Side-chain changes in a minibinder against a halobacterial DUF7342 protein

The starting design was an 86-residue minibinder that laid two helices across its target, a DUF7342 family protein from Halobacteria.

Target sequence: MTAAEIAERANCSTESARTHLSFYAGLGIVIRHEGRPVRYERNDDYFEWRRVNELARENTIDELQTRVSELTDQIEAYRDEYGADSPAEVDVLEFDAEQIDDVYVELGDWATAIEERGLHERARRKVAGSTASSHS

Starting binder sequence: GEEEEEERLQVFEVLEESVIEPLEEELEELLEELEEELEEIRRKRKKKGKKKMTKKAKRLLERILPARVKATRYKRFKEEFRKRFQ

The two are predicted to dock like this:
């Protein structure tokens, strides 16, 4: 999406939109693609990185480990419920039309729990002092 | 000042609606496509035996789940971002 397109929707000048988009690109929220015209897209890596830093700043090592354990229990419960190692391996044909919407929600929650467990583990390692080792 | 901060928030709202939020629309389209594929497989079920997930159906599921994870992560960010600017 271009600065001109955003400016039109935001009711501001194209120059103002460029200034604000440069601010969001500097934060990492969007990726600026050079070209004619310059384009902006969502930076998924920023949202992941931000989550890890938030977890590391807001929690102790013990709190993060407790949450990892809870997420592990949740993931194991999904594995037992669906008889599959991962949500992508579930045979969704086994569910009828009345069940399938709830199944999609649960598979999404399962995938989210897997991601969150990984992010909590990364945050725990960050708090544990990899910062001191890395910069000395 | 106040006018620049308000304009920045307006640009962010447009950015959210136009660049970030279409992830949810993509998710809905993928789910519809998967449901159509599953209905086709089930309809053919009457001819012979049990049907299996097609490669297409499995690939759709493999796209849906990461999109769901990203949408959840973005919702968390949006909630925190708005608290900071209230």
């Amino acid at each position: 999406m271009t600065a001109a397109e955003i400016a039109e929707r935001a009711n501001c000048s194209t120059e103002s939109a460029r200034t604000h988009l440069s601010f969001y690109a500097g934060l990492g929220i969007v990726i600026r693609h050079e070209g004619r015209p310059v384009r902006y897209e969502r930076n998924d890596d920023y949202f992941e990185w931000r989550r890890v830093n938030e977890l590391a700043r807001e929690n102790t090592i013990d709190e993060l480990q407790t949450r990892v354990s809870e997420l592990t229990d949740q993931i194991e419960a999904y594995r037992d419920e669906y008889g599959a190692d991962s949500p992508a391996e579930v045979d969704v044909l086994e569910f009828d039309a009345e069940q399938i919407d709830d199944v999609y929600v649960e598979l999404g929650d399962w995938a989210t729990a897997i991601e969150e467990r990984g992010l909590h583990e990364r945050a725990r390692r960050k708090v544990a002092g990899s910062t001191a080792s890395s910069h000395s | 000042g106040e006018e620049e901060e308000e304009e920045r928030l307006q640009v962010f709202e447009v950015l959210e609606e136009s660049v970030i939020e279409p992830l949810e629309e993509e998710l809905e389209e993928l789910l519809e496509e998967l449901e159509e594929e599953l209905e086709e497989i089930r309809r053919k079920r009457k001819k012979k035996g049990k049907k299996k997930m097609t490669k297409k159906a499995k690939r759709l599921l493999e796209r849906i789940l990461p999109a769901r994870v990203k949408a959840t992560r973005y919702k968390r960010f949006k909630e925190e971002f708005r608290k900071r600017f209230q």

The binder's first helix ran from the patch around target I6, H20 and Y24 to another around target V92, L93 and Y104. Its second helix passed target A88 and A111 on the way to F47 and several charged target residues. All structures and binding outcomes here were predicted by computation, not measured.

The first variant carried F77Y, at a second-helix position that had rested against target Y46, F47 and R50. When modeled, the change appeared to enhance binding. The tyrosine kept only F47 from that group, while binder V11 gained contact with target I6, A17 and L21. The local contacts did not explain the gain. This variant became the current lead.

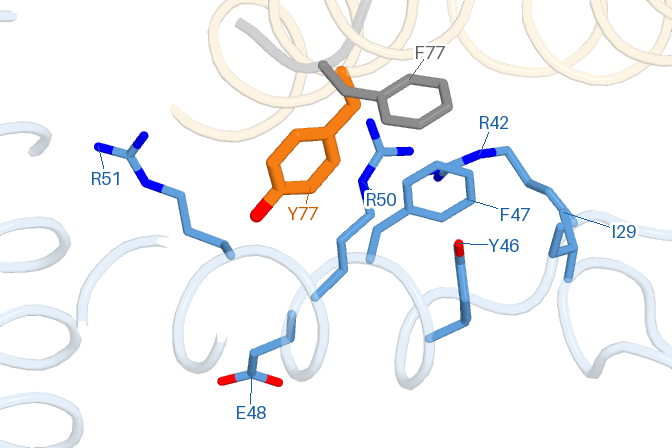
F77Y near target Y46, F47 and R50, with the old side chain in gray, the new one in orange and target residues in blue. Only one of the repeated predictions is pictured each time, with dashes for its possible hydrogen bonds; a bond that most other predictions lack is treated as absent in the text.

Next came L9W, V11M and F85V. Binder L9 had grazed target Y24, V11 had nestled among target I6, A17, H20 and L21, and F85 had no steady partner. Predicted binding favored the current lead by a wide margin. The methionine reached target A10 but lost I6 and L21, and neither of the other new residues made lasting contact. A longer side chain may have fitted position 11 poorly, though its effect was not isolated.

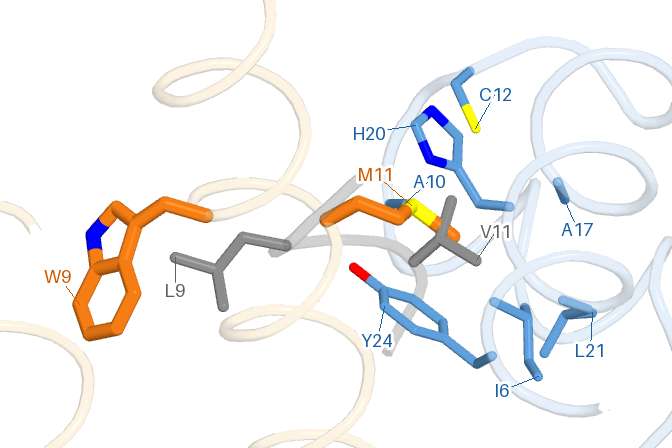
V11M and L9W near target I6, A10, H20, L21 and Y24.

Another variant combined L9F and V11I at the same patch with L61A, where the leucine had touched target A88. The set seemed to diminish predicted affinity greatly. Binder F9 still skimmed target Y24, I11 kept the valine's partners and added target C12, and A61 only brushed target V92 and Y104. Lost packing at position 61 or crowding at 11 could have been responsible.

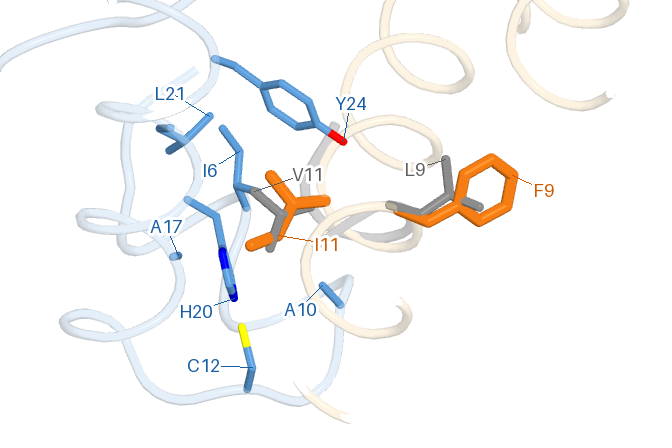
V11I and L9F near target I6, C12, H20, L21 and Y24.

E35N, Y74S and E80D were made together. Binder E35 and E80 had sat near the like charges of target D101 and E54, respectively, and Y74 had lain against target R42 and D44, hydrogen bonding to the latter. With these changes present, the binder's hold was predicted to tighten. Binder N35 hydrogen bonded to target Y104, S74 did so to target R42, and D80 had no steady contact. Reduced repulsion and new hydrogen bonds may both have helped. All three changes passed into the current lead.

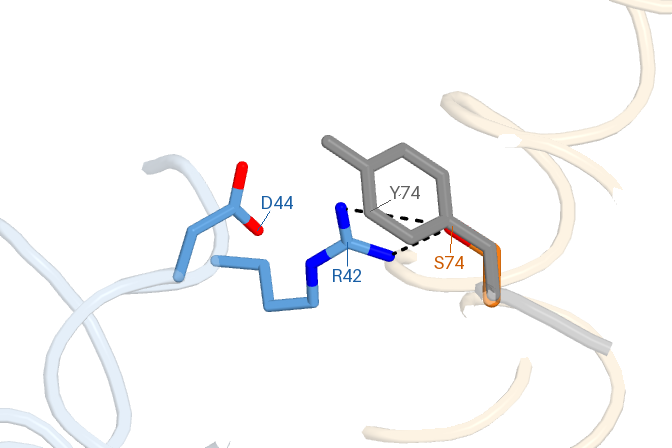
Y74S beside target R42 and D44.

E16D shortened a binder glutamate that had packed against target R42 and formed a salt bridge with it. In the model, binding appeared essentially unaffected. The aspartate gave up the packing but kept the bridge, suggesting that charge mattered more than length. The current lead retained E16.

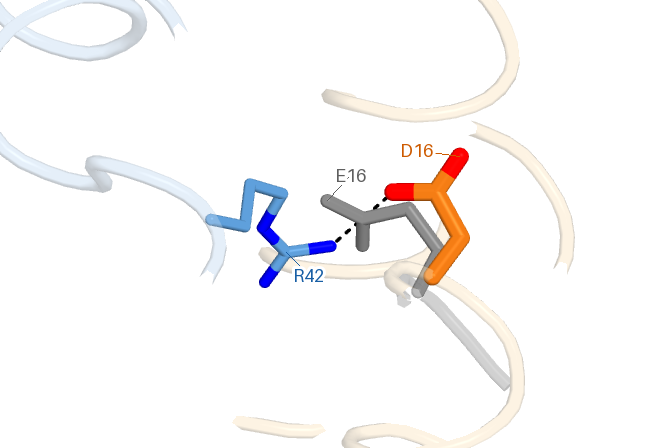
E16D beside target R42.

L65F, Y77F and F81M altered the second helix. Binder L65 had touched target P87, A88 and L107, Y77 had met target R42 and F47, and F81 had covered target Y24, I29 and F47. In computed binding, the advantage went to the current lead. Binder F65 traded target A88 for G108, F77 kept the tyrosine's partners, and M81 held only target Y24. Losing the ring at position 81 was one plausible cost among these changes.

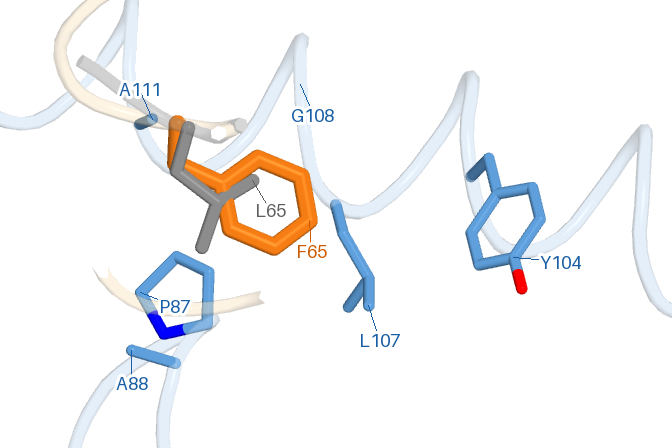
L65F near target P87, A88, L107 and G108.

E16K reversed the charge of the binder residue paired with target R42. The change seemed to lower predicted affinity. The lysine made no salt bridge and scarcely reached the arginine, consistent with a preference for a negative charge at this position.

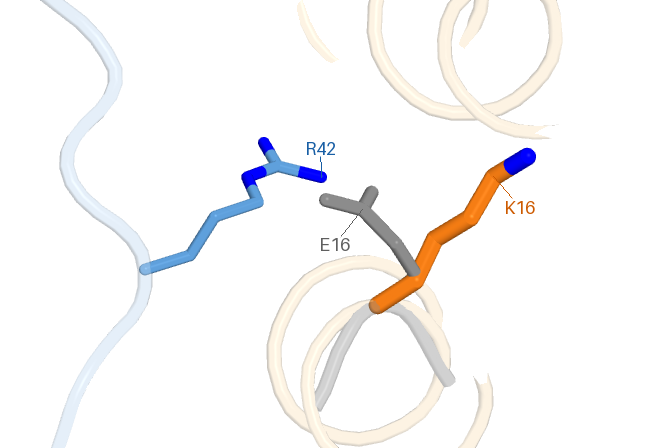
E16K beside target R42.

The next variant introduced V14M, R42W and V69W. Binder V14 had sat among target M1, I6, R9 and A10, the binder's own R42 had hydrogen bonded to the backbone of target F95, and V69 had touched target A111. With this set in place, the hold was expected to loosen sharply. The methionine lost target M1 and I6, W42 found no steady partner, and W69 merely grazed target E115. The larger side chains probably fitted less closely, but the loss could not be assigned to any one.

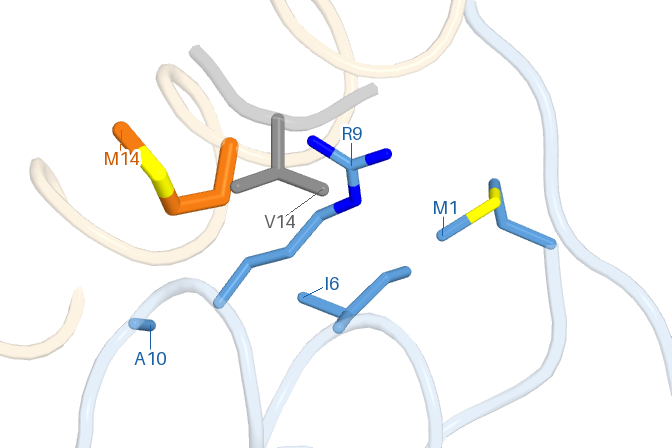
V14M near target M1, I6, R9 and A10.

L61I replaced the binder leucine resting on target A88 with its isomer. As modeled, it appeared to impair binding. The isoleucine touched target V92 and Y104 instead of A88. Because the two residues are equal in size but branch at different carbons, the result suggested that this site needed leucine's shape as well as its hydrophobicity.

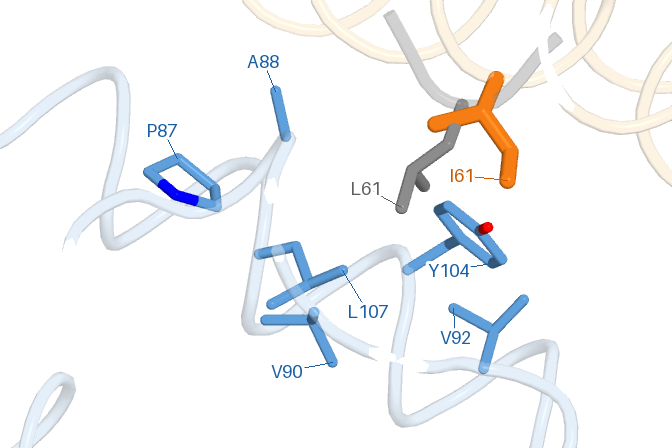
L61I near target A88, V92 and Y104.

E21Y, L65E and S74E followed. Binder E21 had formed a salt bridge with target R9, L65 had lain on target P87, A88 and L107, and S74 had hydrogen bonded to target R42. The current lead had a large advantage in predicted binding. Binder Y21 made no lasting contact, E65 kept only target P87, and E74 paired with target R42 but approached the negative charge of target D44. A lost salt bridge, a charge on a hydrophobic patch and new repulsion could each have contributed.

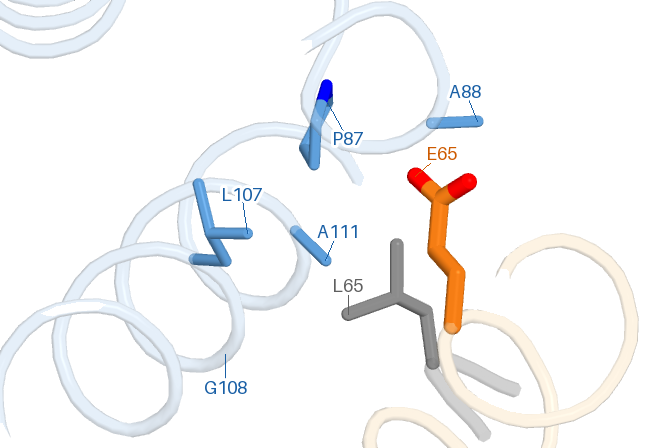
L65E near target P87, A88 and L107.

L31E put an acid in place of a first-helix leucine that had leaned on target Y104. It seemed to enhance predicted affinity. The glutamate still touched Y104, and binder R68 gained contact with target Y104 and V105. That added packing may have helped, but E31 also sat near the like charge of target D101, so the contacts gave no clear explanation. The change joined the current lead.

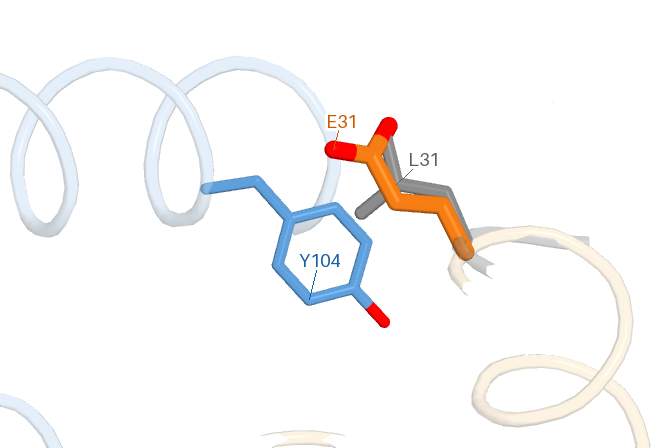
L31E beside target Y104.

R8A trimmed a binder arginine that had stretched over target H20, F23 and Y24, with a backbone hydrogen bond to Y24. The modeled change appeared to leave binding about the same. The alanine preserved the H20 contact and the hydrogen bond, so the long side chain probably added little. The current lead kept R8.

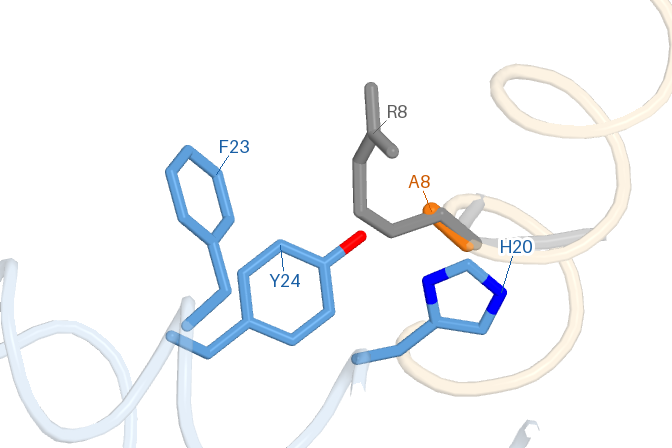
R8A near target H20, F23 and Y24.

L34E changed another binder leucine that had rested on target Y104, one helical turn from position 31. With glutamate there, the binder's hold was predicted to loosen greatly. The new residue hydrogen bonded to Y104, but binder N35 lost its bond and packing with that tyrosine, and binder L38 lost target V92. The leucine had probably supported a local arrangement that a charged group could not maintain.

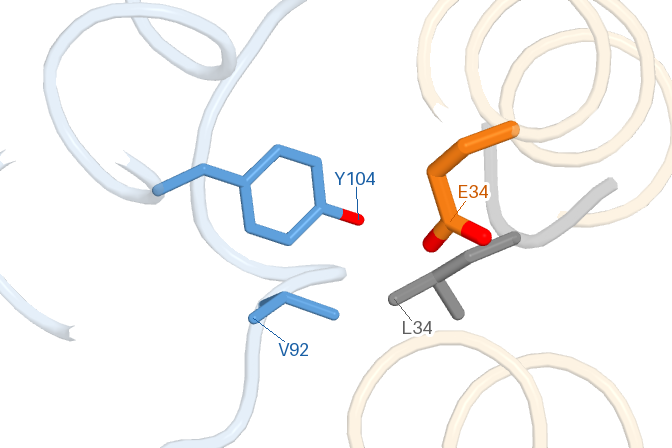
L34E near target V92 and Y104.

F12V removed a binder ring that had contacted target Y24, I29 and F47. Against the current lead, computed binding was roughly a tie. The valine kept only Y24, while binder L15 picked up target M1 and V30, perhaps compensating. The change was not carried forward.

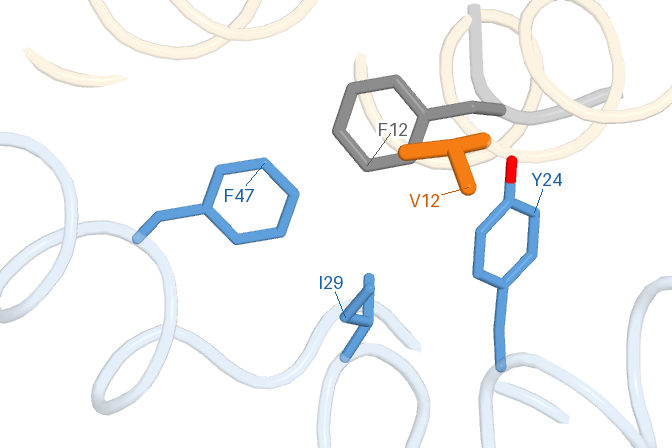
F12V near target Y24, I29 and F47.

R73K exchanged one basic residue for another where the binder had formed a salt bridge with target E115. It seemed to leave predicted affinity intact. The lysine maintained the bridge and also packed against E115, suggesting that either positive side chain would serve. The current lead retained R73.

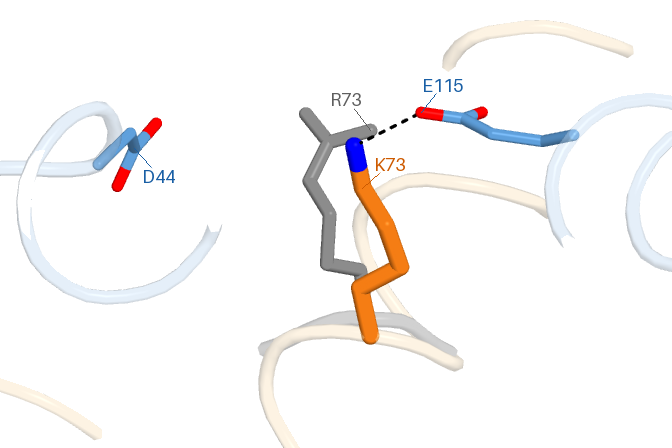
R73K near target D44 and E115.

E16R, R68E and Y77F were tried as a group. Binder E16 had paired with target R42, R68 had lain along target Y104, V105 and G108, and Y77 had touched target R42 and F47. Given these changes, the hold was expected to weaken. Binder R16 hardly met target R42, E68 kept only target G108, and F77 kept only target F47. The lost salt bridge echoed E16K, although the reduced packing may also have mattered.

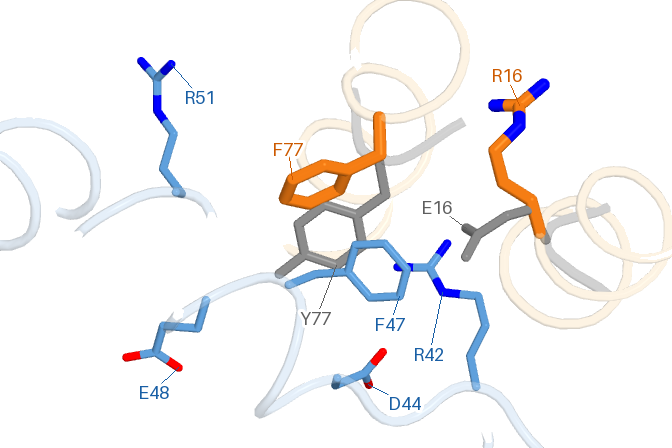
Y77F and E16R near target R42, D44 and F47.

The best design overall carried L31E, E35N, Y74S, F77Y and E80D. It was predicted to bind far better than the starting design, and its interface was modeled with confidence.

Final binder sequence: GEEEEEERLQVFEVLEESVIEPLEEELEELEEELNEELEEIRRKRKKKGKKKMTKKAKRLLERILPARVKATRSKRYKEDFRKRFQ

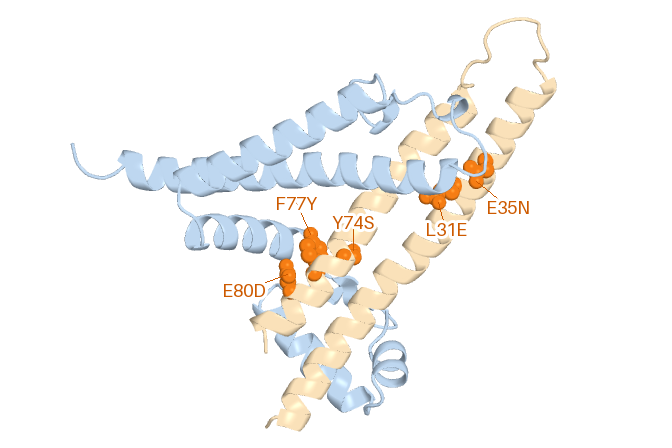
The final complex, with the target in pale blue, the binder in pale orange and the side chains that differ from the start as orange spheres.

The predictions favored closely fitting hydrophobic side chains at the main patches: binder V11 and V14 near target I6, binder L34 on target Y104, and binder L61 and L65 around target A88. Single changes supported the leucines at 34 and 61, whereas the evidence for the others, and for binder V69 and F81, came only from combinations. Binder L38, I41, R42 and M53 covered the region around target L93 but were never varied alone.

Around these patches, the predictions favored an acid at binder position 16 facing target R42, tyrosine at 77 against target F47, and glutamate at 31. Binder N35, S74 and D80 were favored as a set. Position 73 accepted arginine or lysine opposite target E115, and positions 8 and 12 tolerated smaller residues. The models argued against a positive charge at 16, glutamate at 34 and isoleucine at 61 and, less directly, against a charge at 65 or added bulk at 11, 14 and 69.